Client: The target is a bacterial cytokinin riboside 5'-monophosphate phosphoribohydrolase.

Target sequence: MRAVTVFCGASPGRGEAYARAADELGAALAEAGLHLVYGGASVGLMGGLADAALRAGGTVTGVIPRAMLPYEIAHPGLTDLHVVPDMHARKALMGELGDAFVTLPGGFGTAEEFFEALTWSQLRLHAKPCVLLDVAGYYRPLLAFLDHAVTEGFVARRDADRIVVTDDPAGVVAALGATRRP

Starting minibinder: QSLDDLSPEEAFRRLSPEQRSALRQLGRYARDPDGTGLSVDEVIRFRSKVQPKGSEAAYFRILDYAEQQ

In silico complex, binder last:
């Protein structure tokens, strides 16, 4: 495993826990020698994640759609920045560059990215680990919905069980090692 | 002063002439990235020059206002 793709919000969310988790995750990935792939912005959880990885001596690739450039401040200090035509190309390239997926808190876009990665795993388009980082219980309602989807027969239990859930940003690297596939 | 305390017009007028020009170009790019003639590097530079204090929502309102000017 050489690179990890992280999905997270452009906003910092409410309170301090989400920002701290992003900071801890960025540092942990860099300290493990893992390259960070993310959305490319310099603000919110995205900015904190990238800043922490770079401060810890890590390398970082950002991927930004052209149409988002006037809205997002592209991070000036990244190792690489890919400007792509659209959101579909953003998700495709982020998925290709990472050997694993980690999802921090975020809104609709973060959830979309998370479910796309899970669907690709279910369809055997990849065998990459999908970790959900449940900071301060943010994802408990989502996990409850997924359990309900299993109960109602829309999701197979074995597919729901492919999601690695943790609330420990610093322990994500160990969790990825435990779920790694050849 | 935070953009959240100002109307979009007031916030726009308090920017420098350079920042207002950059913000107009950013607005046009957002609507039609291919129709502006701007390079990716130019857009990134323009965006970096306009970092006013305030929420993202306030920034988006001023961007919309500038695009219409």
């Amino acid at each position: 495993m050489r690179a990890v793709t992280v999905f997270c919000g452009a906003s910092p969310g409410r309170g301090e826990a989400y920002a701290r988790a992003a900071d801890e995750l960025g540092a942990a990935l860099a300290e493990a020698g893992l390259h960070l792939v993310y959305g490319g912005a310099s603000v919110g959880l995205m900015g904190g994640l990238a800043d922490a990885a770079l401060r810890a001596g890590g390398t970082v690739t950002g991927v930004i759609p052209r149409a988002m450039l006037p809205y997002e401040i592209a991070h000036p200090g990244l190792t690489d920045l890919h400007v792509v035509p659209d959101m579909h190309a953003r998700k495709a390239l982020m998925g290709e560059l990472g050997d694993a997926f980690v999802t921090l808190p975020g809104g609709f876009g973060t959830a979309e990215e998370f479910f796309e990665a899970l669907t690709w795993s279910q369809l055997r388009l990849h065998a990459k680990p999908c970790v959900l980082l449940d900071v301060a219980g943010y994802y408990r309602p989502l996990l409850a919905f997924l359990d309900h989807a299993v109960t109602e027969g829309f999701v197979a239990r074995r597919d729901a069980d492919r999601i690695v859930v943790t609330d420990d940003p610093a322990g994500v690297v160990a969790a990825l090692g435990a779920t790694r596939r050849p | 002063q935070s953009l959240d305390d100002l109307s979009p017009e007031e916030a726009f007028r308090r920017l420098s002439p350079e920042q207002r020009s950059a913000l107009r170009q950013l607005g046009r790019y957002a609507r039609d990235p291919d129709g502006t003639g701007l390079s990716v590097d130019e857009v990134i530079r323009f965006r970096s020059k306009v970092q006013p204090k305030g929420s993202e929502a306030a920034y988006f309102r001023i961007l919309d206002y500038a695009e219409q000017q």

Consultant: All structures and binding effects discussed here are computed, not measured.

Client: The first variant is I44R. The binder's I44, in helix 3, rests against target L69 and A74. What happens?

Consultant: It comes out far behind in the prediction, with no reliable binding pose. A long, charged arginine probably suits this nonpolar patch poorly. The starting design remains the running best.

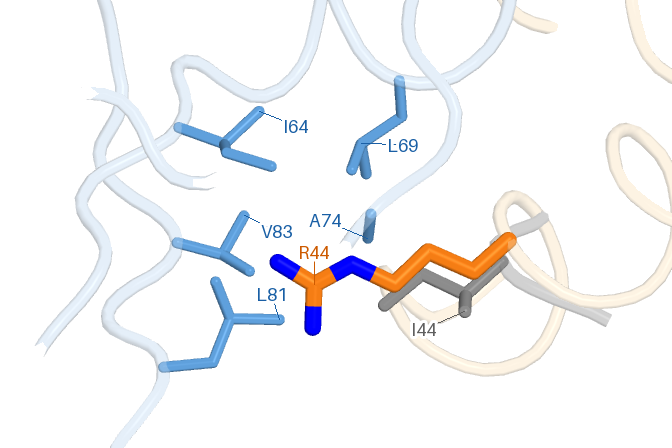
I44R overlaid on the earlier pose near target L69 and A74, with the old side chain gray, the new one orange and target residues blue. Each close-up shows one of several predicted models, with close polar atoms joined by dashes; the discussion ignores those that don't recur across predictions.

Client: What about R47K+F60M? The binder's R47, in helix 3, hydrogen-bonds to the backbone of target P70 and touches P70 and I73. F60, in helix 4, meets target Y71.

Consultant: Predicted affinity decreases sharply, and the complex is too uncertain to interpret. Lysine lacks arginine's flat, multi-donor tip, which may matter, but the two replacements cannot be judged separately. Neither is kept.

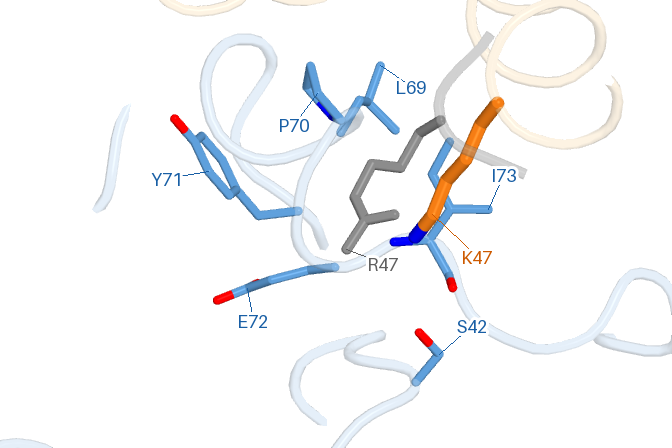
R47K beside target P70, Y71 and I73.

Client: And S48R? The binder's S48, in helix 3, has no consistent contact with the target.

Consultant: This is predicted to boost binding, and it becomes the running best. R48 hydrogen-bonds to the backbone of target A74 and H75 and lies against P76. Arginine seems to reach a loop that serine is too short to engage.

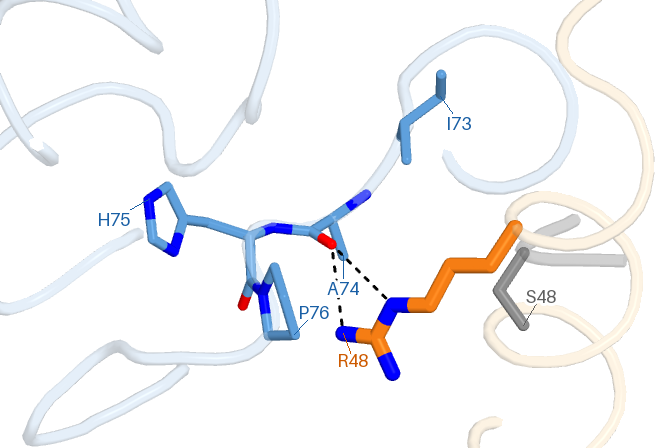
S48R with the target loop from I73 to P76.

Client: How does I44V fare, shortening the side chain that touches target L69 and A74?

Consultant: It comes out behind the running best in the prediction. V44 keeps A74 but loses L69, although binder P33 picks up target A67. Isoleucine's extra carbon probably helps span the patch, so I44 stays.

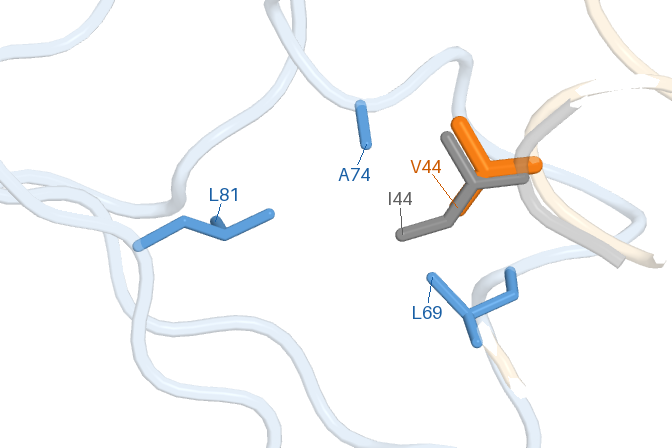
I44V near target L69, A74 and L81.

Client: Take R48L, where the arginine bonds to the backbone of target A74 and H75 and touches P76.

Consultant: It is predicted to be strongly deleterious, and no dependable pose emerges. A leucine side chain cannot donate hydrogen bonds, and it may also crowd the loop's polar backbone. R48 stays.

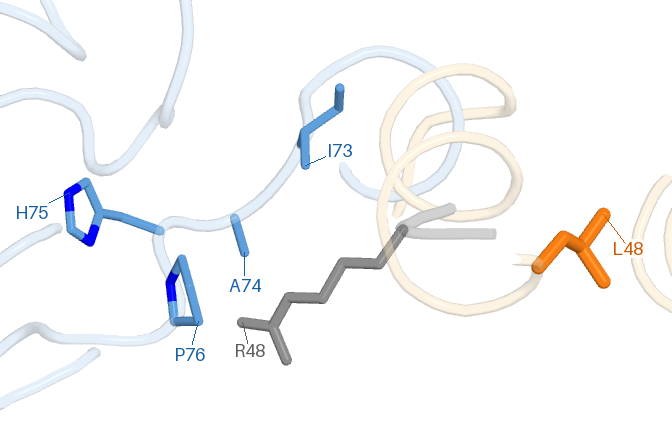
R48L superimposed on the earlier pose beside target A74, H75 and P76.

Client: What does A30V+I44Q do? The binder's A30, in helix 2, sits against target P70 and Y71, while I44 meets target L69 and A74.

Consultant: The pair is predicted to diminish binding greatly, leaving the binder's placement uncertain. Valine could crowd a tight spot, and glutamine puts a polar amide on a nonpolar surface. Either or both could be responsible, and both are dropped.

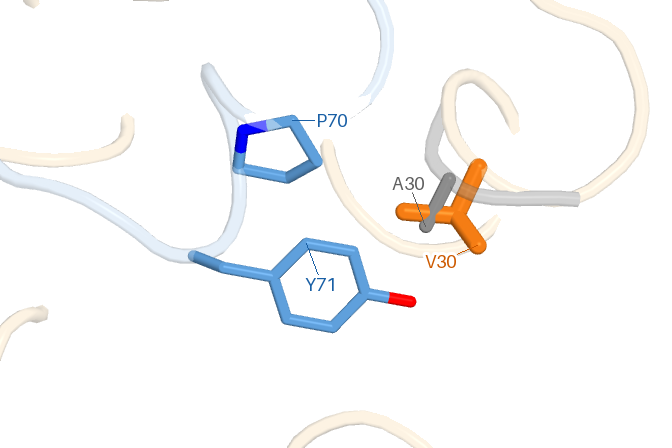
A30V overlaid on the earlier pose next to target P70 and Y71.

Client: Consider V40D+E56Q. The binder's V40, in helix 3, contacts target L69 and V83, and E56, in helix 4, only grazes target A10.

Consultant: Predicted affinity increases, and both replacements enter the running best. D40 keeps valine's contacts and adds a salt bridge to target R66, while Q56 has no steady partner. Binder V43 gains target P70, and binder D34 loses its own bridge to R66. The new charge pairing is a plausible cause, but its effect is not separated from that of E56Q.

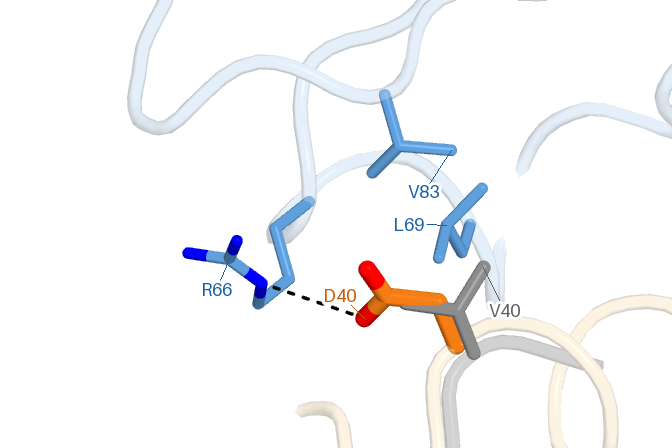
V40D among target R66, L69 and V83.

Client: What about Q51A? The binder's Q51 lies in a loop and leans on target I73.

Consultant: It is predicted to diminish binding. Alanine only brushes I73, which suggests that glutamine's longer side chain provides useful cover for that hydrophobic residue. Q51 is retained.

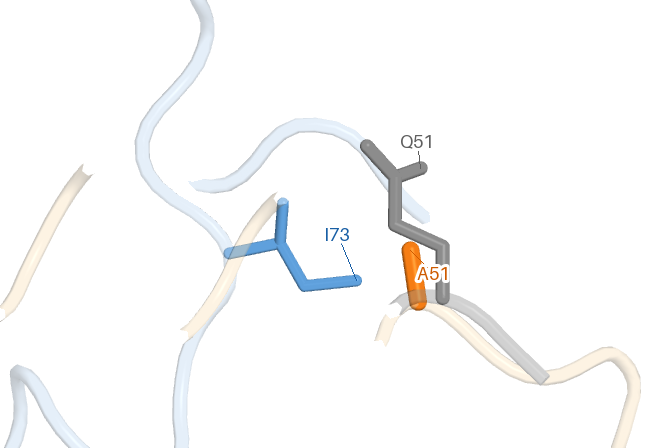
Q51A beside target I73.

Client: And Y29H? The binder's Y29, in helix 2, lies against target R66 and P70.

Consultant: The variant comes out far behind in the prediction and is set aside. H29 touches P70 but no longer R66, though binder D40 gains packing against R66. The smaller, more polar ring probably cannot cover both target residues.

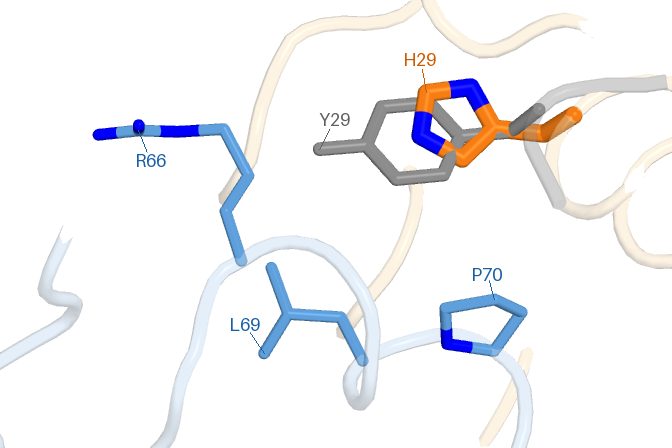
Y29H near target R66, L69 and P70.

Client: How about V43F? In the running best, this helix 3 valine touches target L69 and P70.

Consultant: Predicted affinity decreases steeply, and there is no convincing bound arrangement. The likely problem is size, with a phenyl ring forced into a space that suits valine. V43 remains.

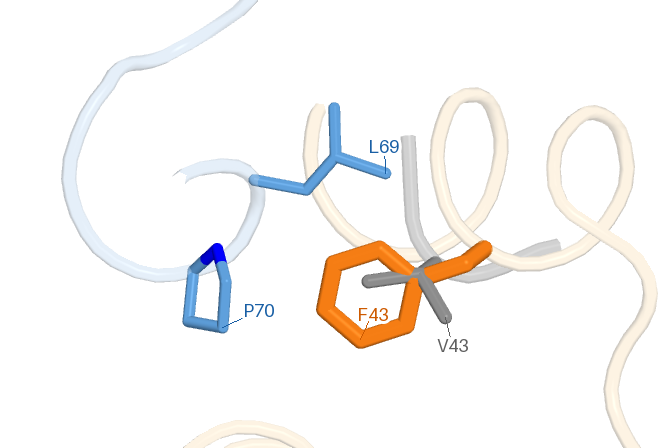
V43F next to target L69 and P70.

Client: What happens with Y29F, again at the tyrosine that meets target R66 and P70?

Consultant: It is predicted to be beneficial and becomes the running best. F29 keeps both contacts. Target R66 also gains a backbone hydrogen bond with binder P33, packing from D40 and a restored salt bridge with D34, while binder A30 loses target Y71. Removing the hydroxyl may let these neighbors settle around R66 while the ring stays in place.

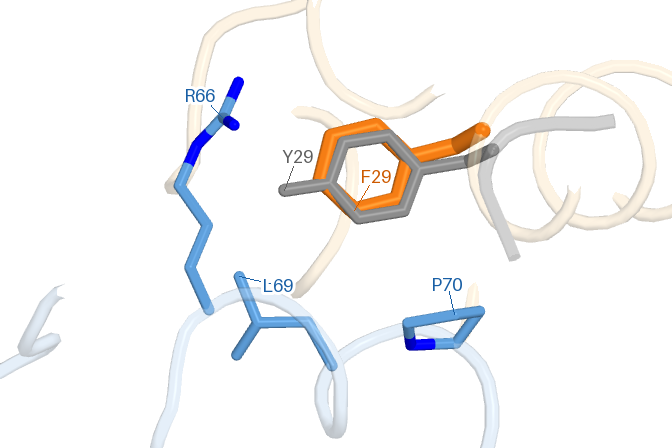
Y29F with target R66, L69 and P70.

Client: And F60V, at the helix 4 phenylalanine that contacts target Y71?

Consultant: This comes out ahead in the prediction and is carried forward. V60 still touches Y71, and binder A30 regains its contact with that tyrosine. An aromatic ring appears unnecessary here, and the smaller side chain may let Y71 nestle between helices 2 and 4.

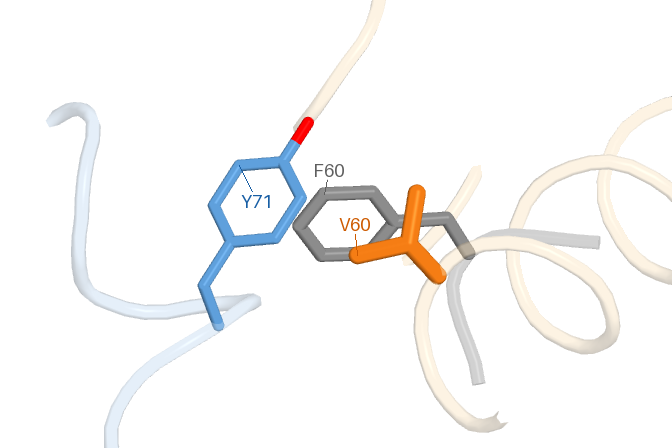
F60V beside target Y71.

Client: What about F29I? The binder's phenylalanine covers target R66 and P70.

Consultant: Predicted affinity decreases, so F29 stays. I29 reaches only P70. Binder D34 loses its bridge to R66, and D40 loses packing with R66 and target L69. New contacts, from binder P33 to target A67 and a backbone hydrogen bond between binder L38 and R66, apparently do not compensate. A flat ring seems to support R66 better than a branched chain.

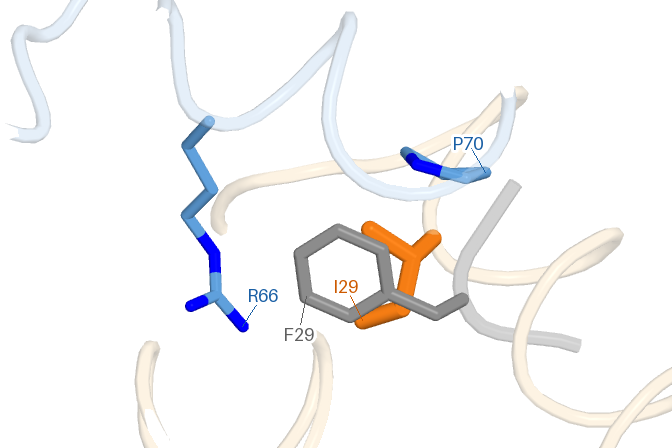
F29I near target R66 and P70.

Client: R48S restores the starting residue, in place of the arginine that engages target A74, H75 and P76. How does it do?

Consultant: It is predicted to be deleterious, and R48 is kept. Serine again makes no lasting contact, supporting the idea that arginine earns its place through reach and hydrogen bonding. The predicted loss is milder than with leucine earlier, so missing bonds alone probably do not explain leucine's result.

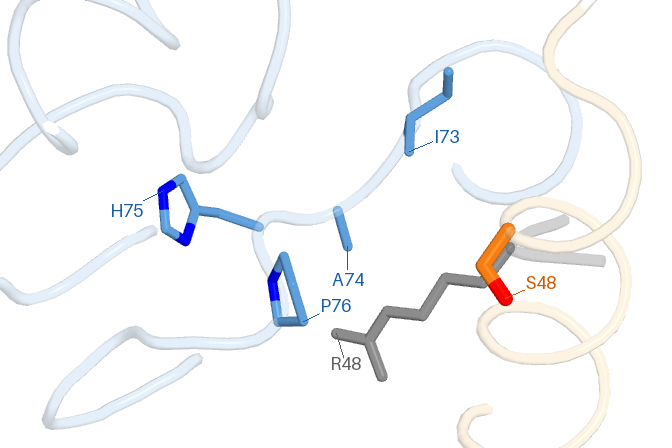
R48S beside target A74, H75 and P76.

Client: And Q51M, at the loop glutamine resting on target I73?

Consultant: It is predicted to diminish binding severely, so Q51 stays. Methionine hardly meets I73, and binder R47 loses its hydrogen bond to the backbone of target P70. Glutamine may help position R47, though alanine leaves that bond intact, so the contacts explain this only partly.

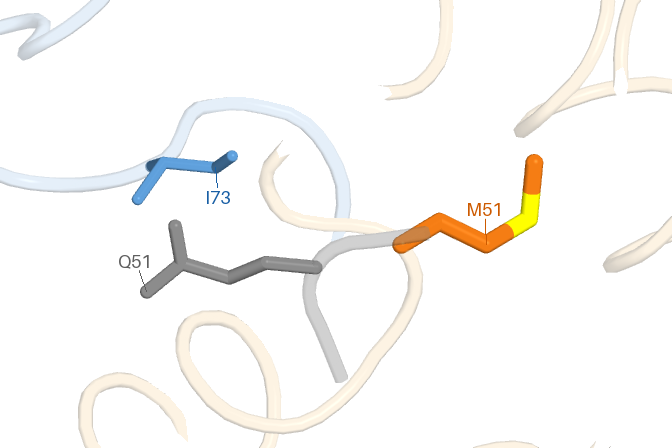
Q51M next to target I73.

Client: How does F29L compare, replacing the ring that lies on target R66 and P70?

Consultant: The prediction puts it far behind the running best, which keeps F29. Leucine holds P70 but loses R66, and binder D34's salt bridge to R66 goes too. As with isoleucine, hydrophobicity alone seems insufficient. The contacts do not show why leucine fares worse.

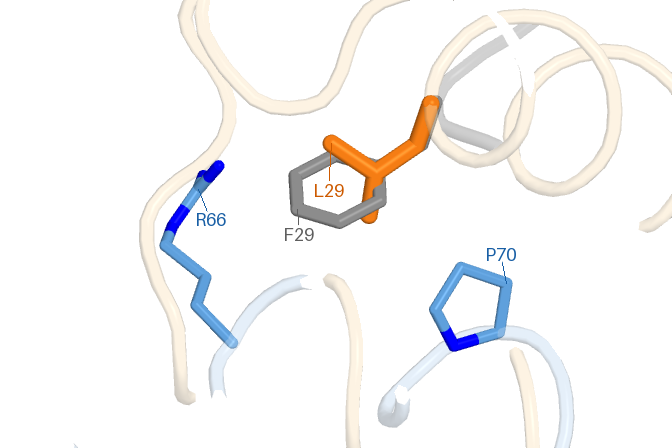
F29L near target R66 and P70.

Client: What about L26R? The binder's L26, in helix 2, presses on target P70.

Consultant: It is predicted to be highly deleterious, with no trustworthy pose, and is not adopted. Proline's ring is nonpolar, so burying a charge against it is probably costly.

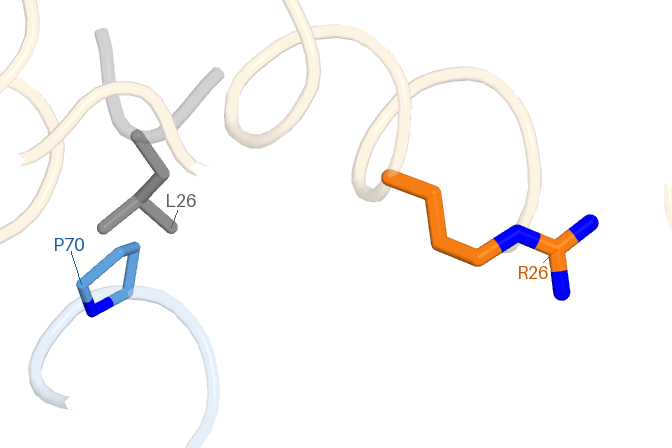
L26R superimposed on the earlier pose beside target P70.

Client: And A30L, at the alanine that touches target P70 and Y71?

Consultant: Predicted affinity decreases by a wide margin, so A30 remains. Leucine still touches both residues, so contacts alone do not explain the drop. Its bulk may strain a close fit.

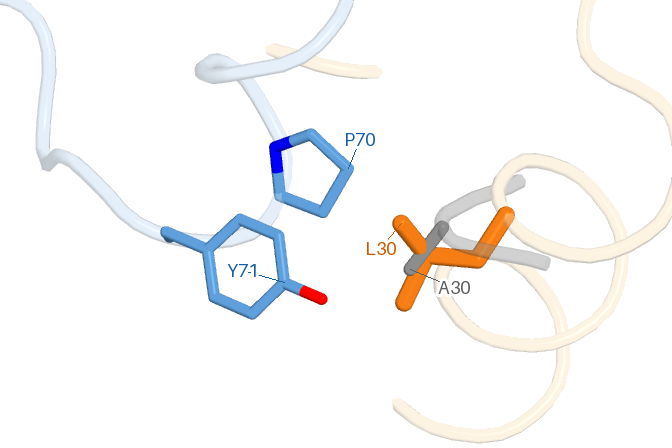
A30L next to target P70 and Y71.

Client: Which design is best overall?

Consultant: The one carrying Y29F+V40D+S48R+E56Q+F60V. It comes out far ahead of the start in the prediction, with a confidently modelled interface. In that model, binder Q56 and R47 also hydrogen-bond to the backbone of target Y71.

Final sequence: QSLDDLSPEEAFRRLSPEQRSALRQLGRFARDPDGTGLSDDEVIRFRRKVQPKGSQAAYVRILDYAEQQ

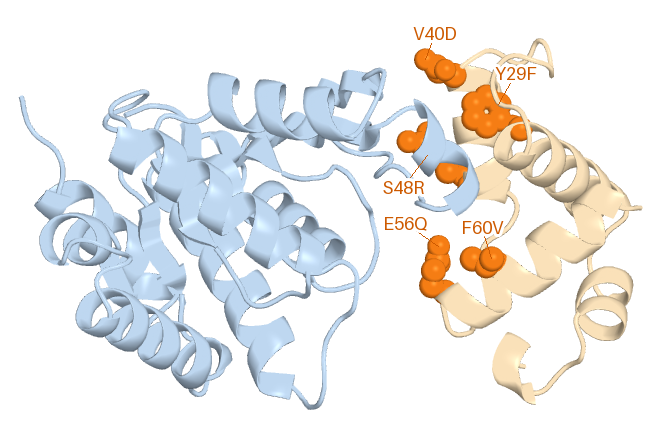
The whole final complex, with the target pale blue, the binder pale orange and the side chains that differ from the start as orange spheres.

Client: So what does this target want from a binder?

Consultant: The predictions favor a close, mostly nonpolar fit around target L69, P70 and Y71. On the binder, that means leucine at 26, alanine at 30, valine at 43, isoleucine at 44 and valine rather than phenylalanine at 60, with Y59 and L63 also contacting Y71.

Around that core, they favor phenylalanine at binder 29 against target R66, with D34 and D40 supplying salt bridges, although D40 is only assessed together with Q56. Binder R47 and R48 offer hydrogen bonds to the target backbone at P70, Y71, A74 and H75, and Q51 covers target I73.

The predictions argue against arginine at binder 26 or 44, added bulk at 30 or 43, and a shorter side chain at 44. They also disfavor histidine or aliphatic residues at 29, serine or leucine at 48, and alanine or methionine at 51.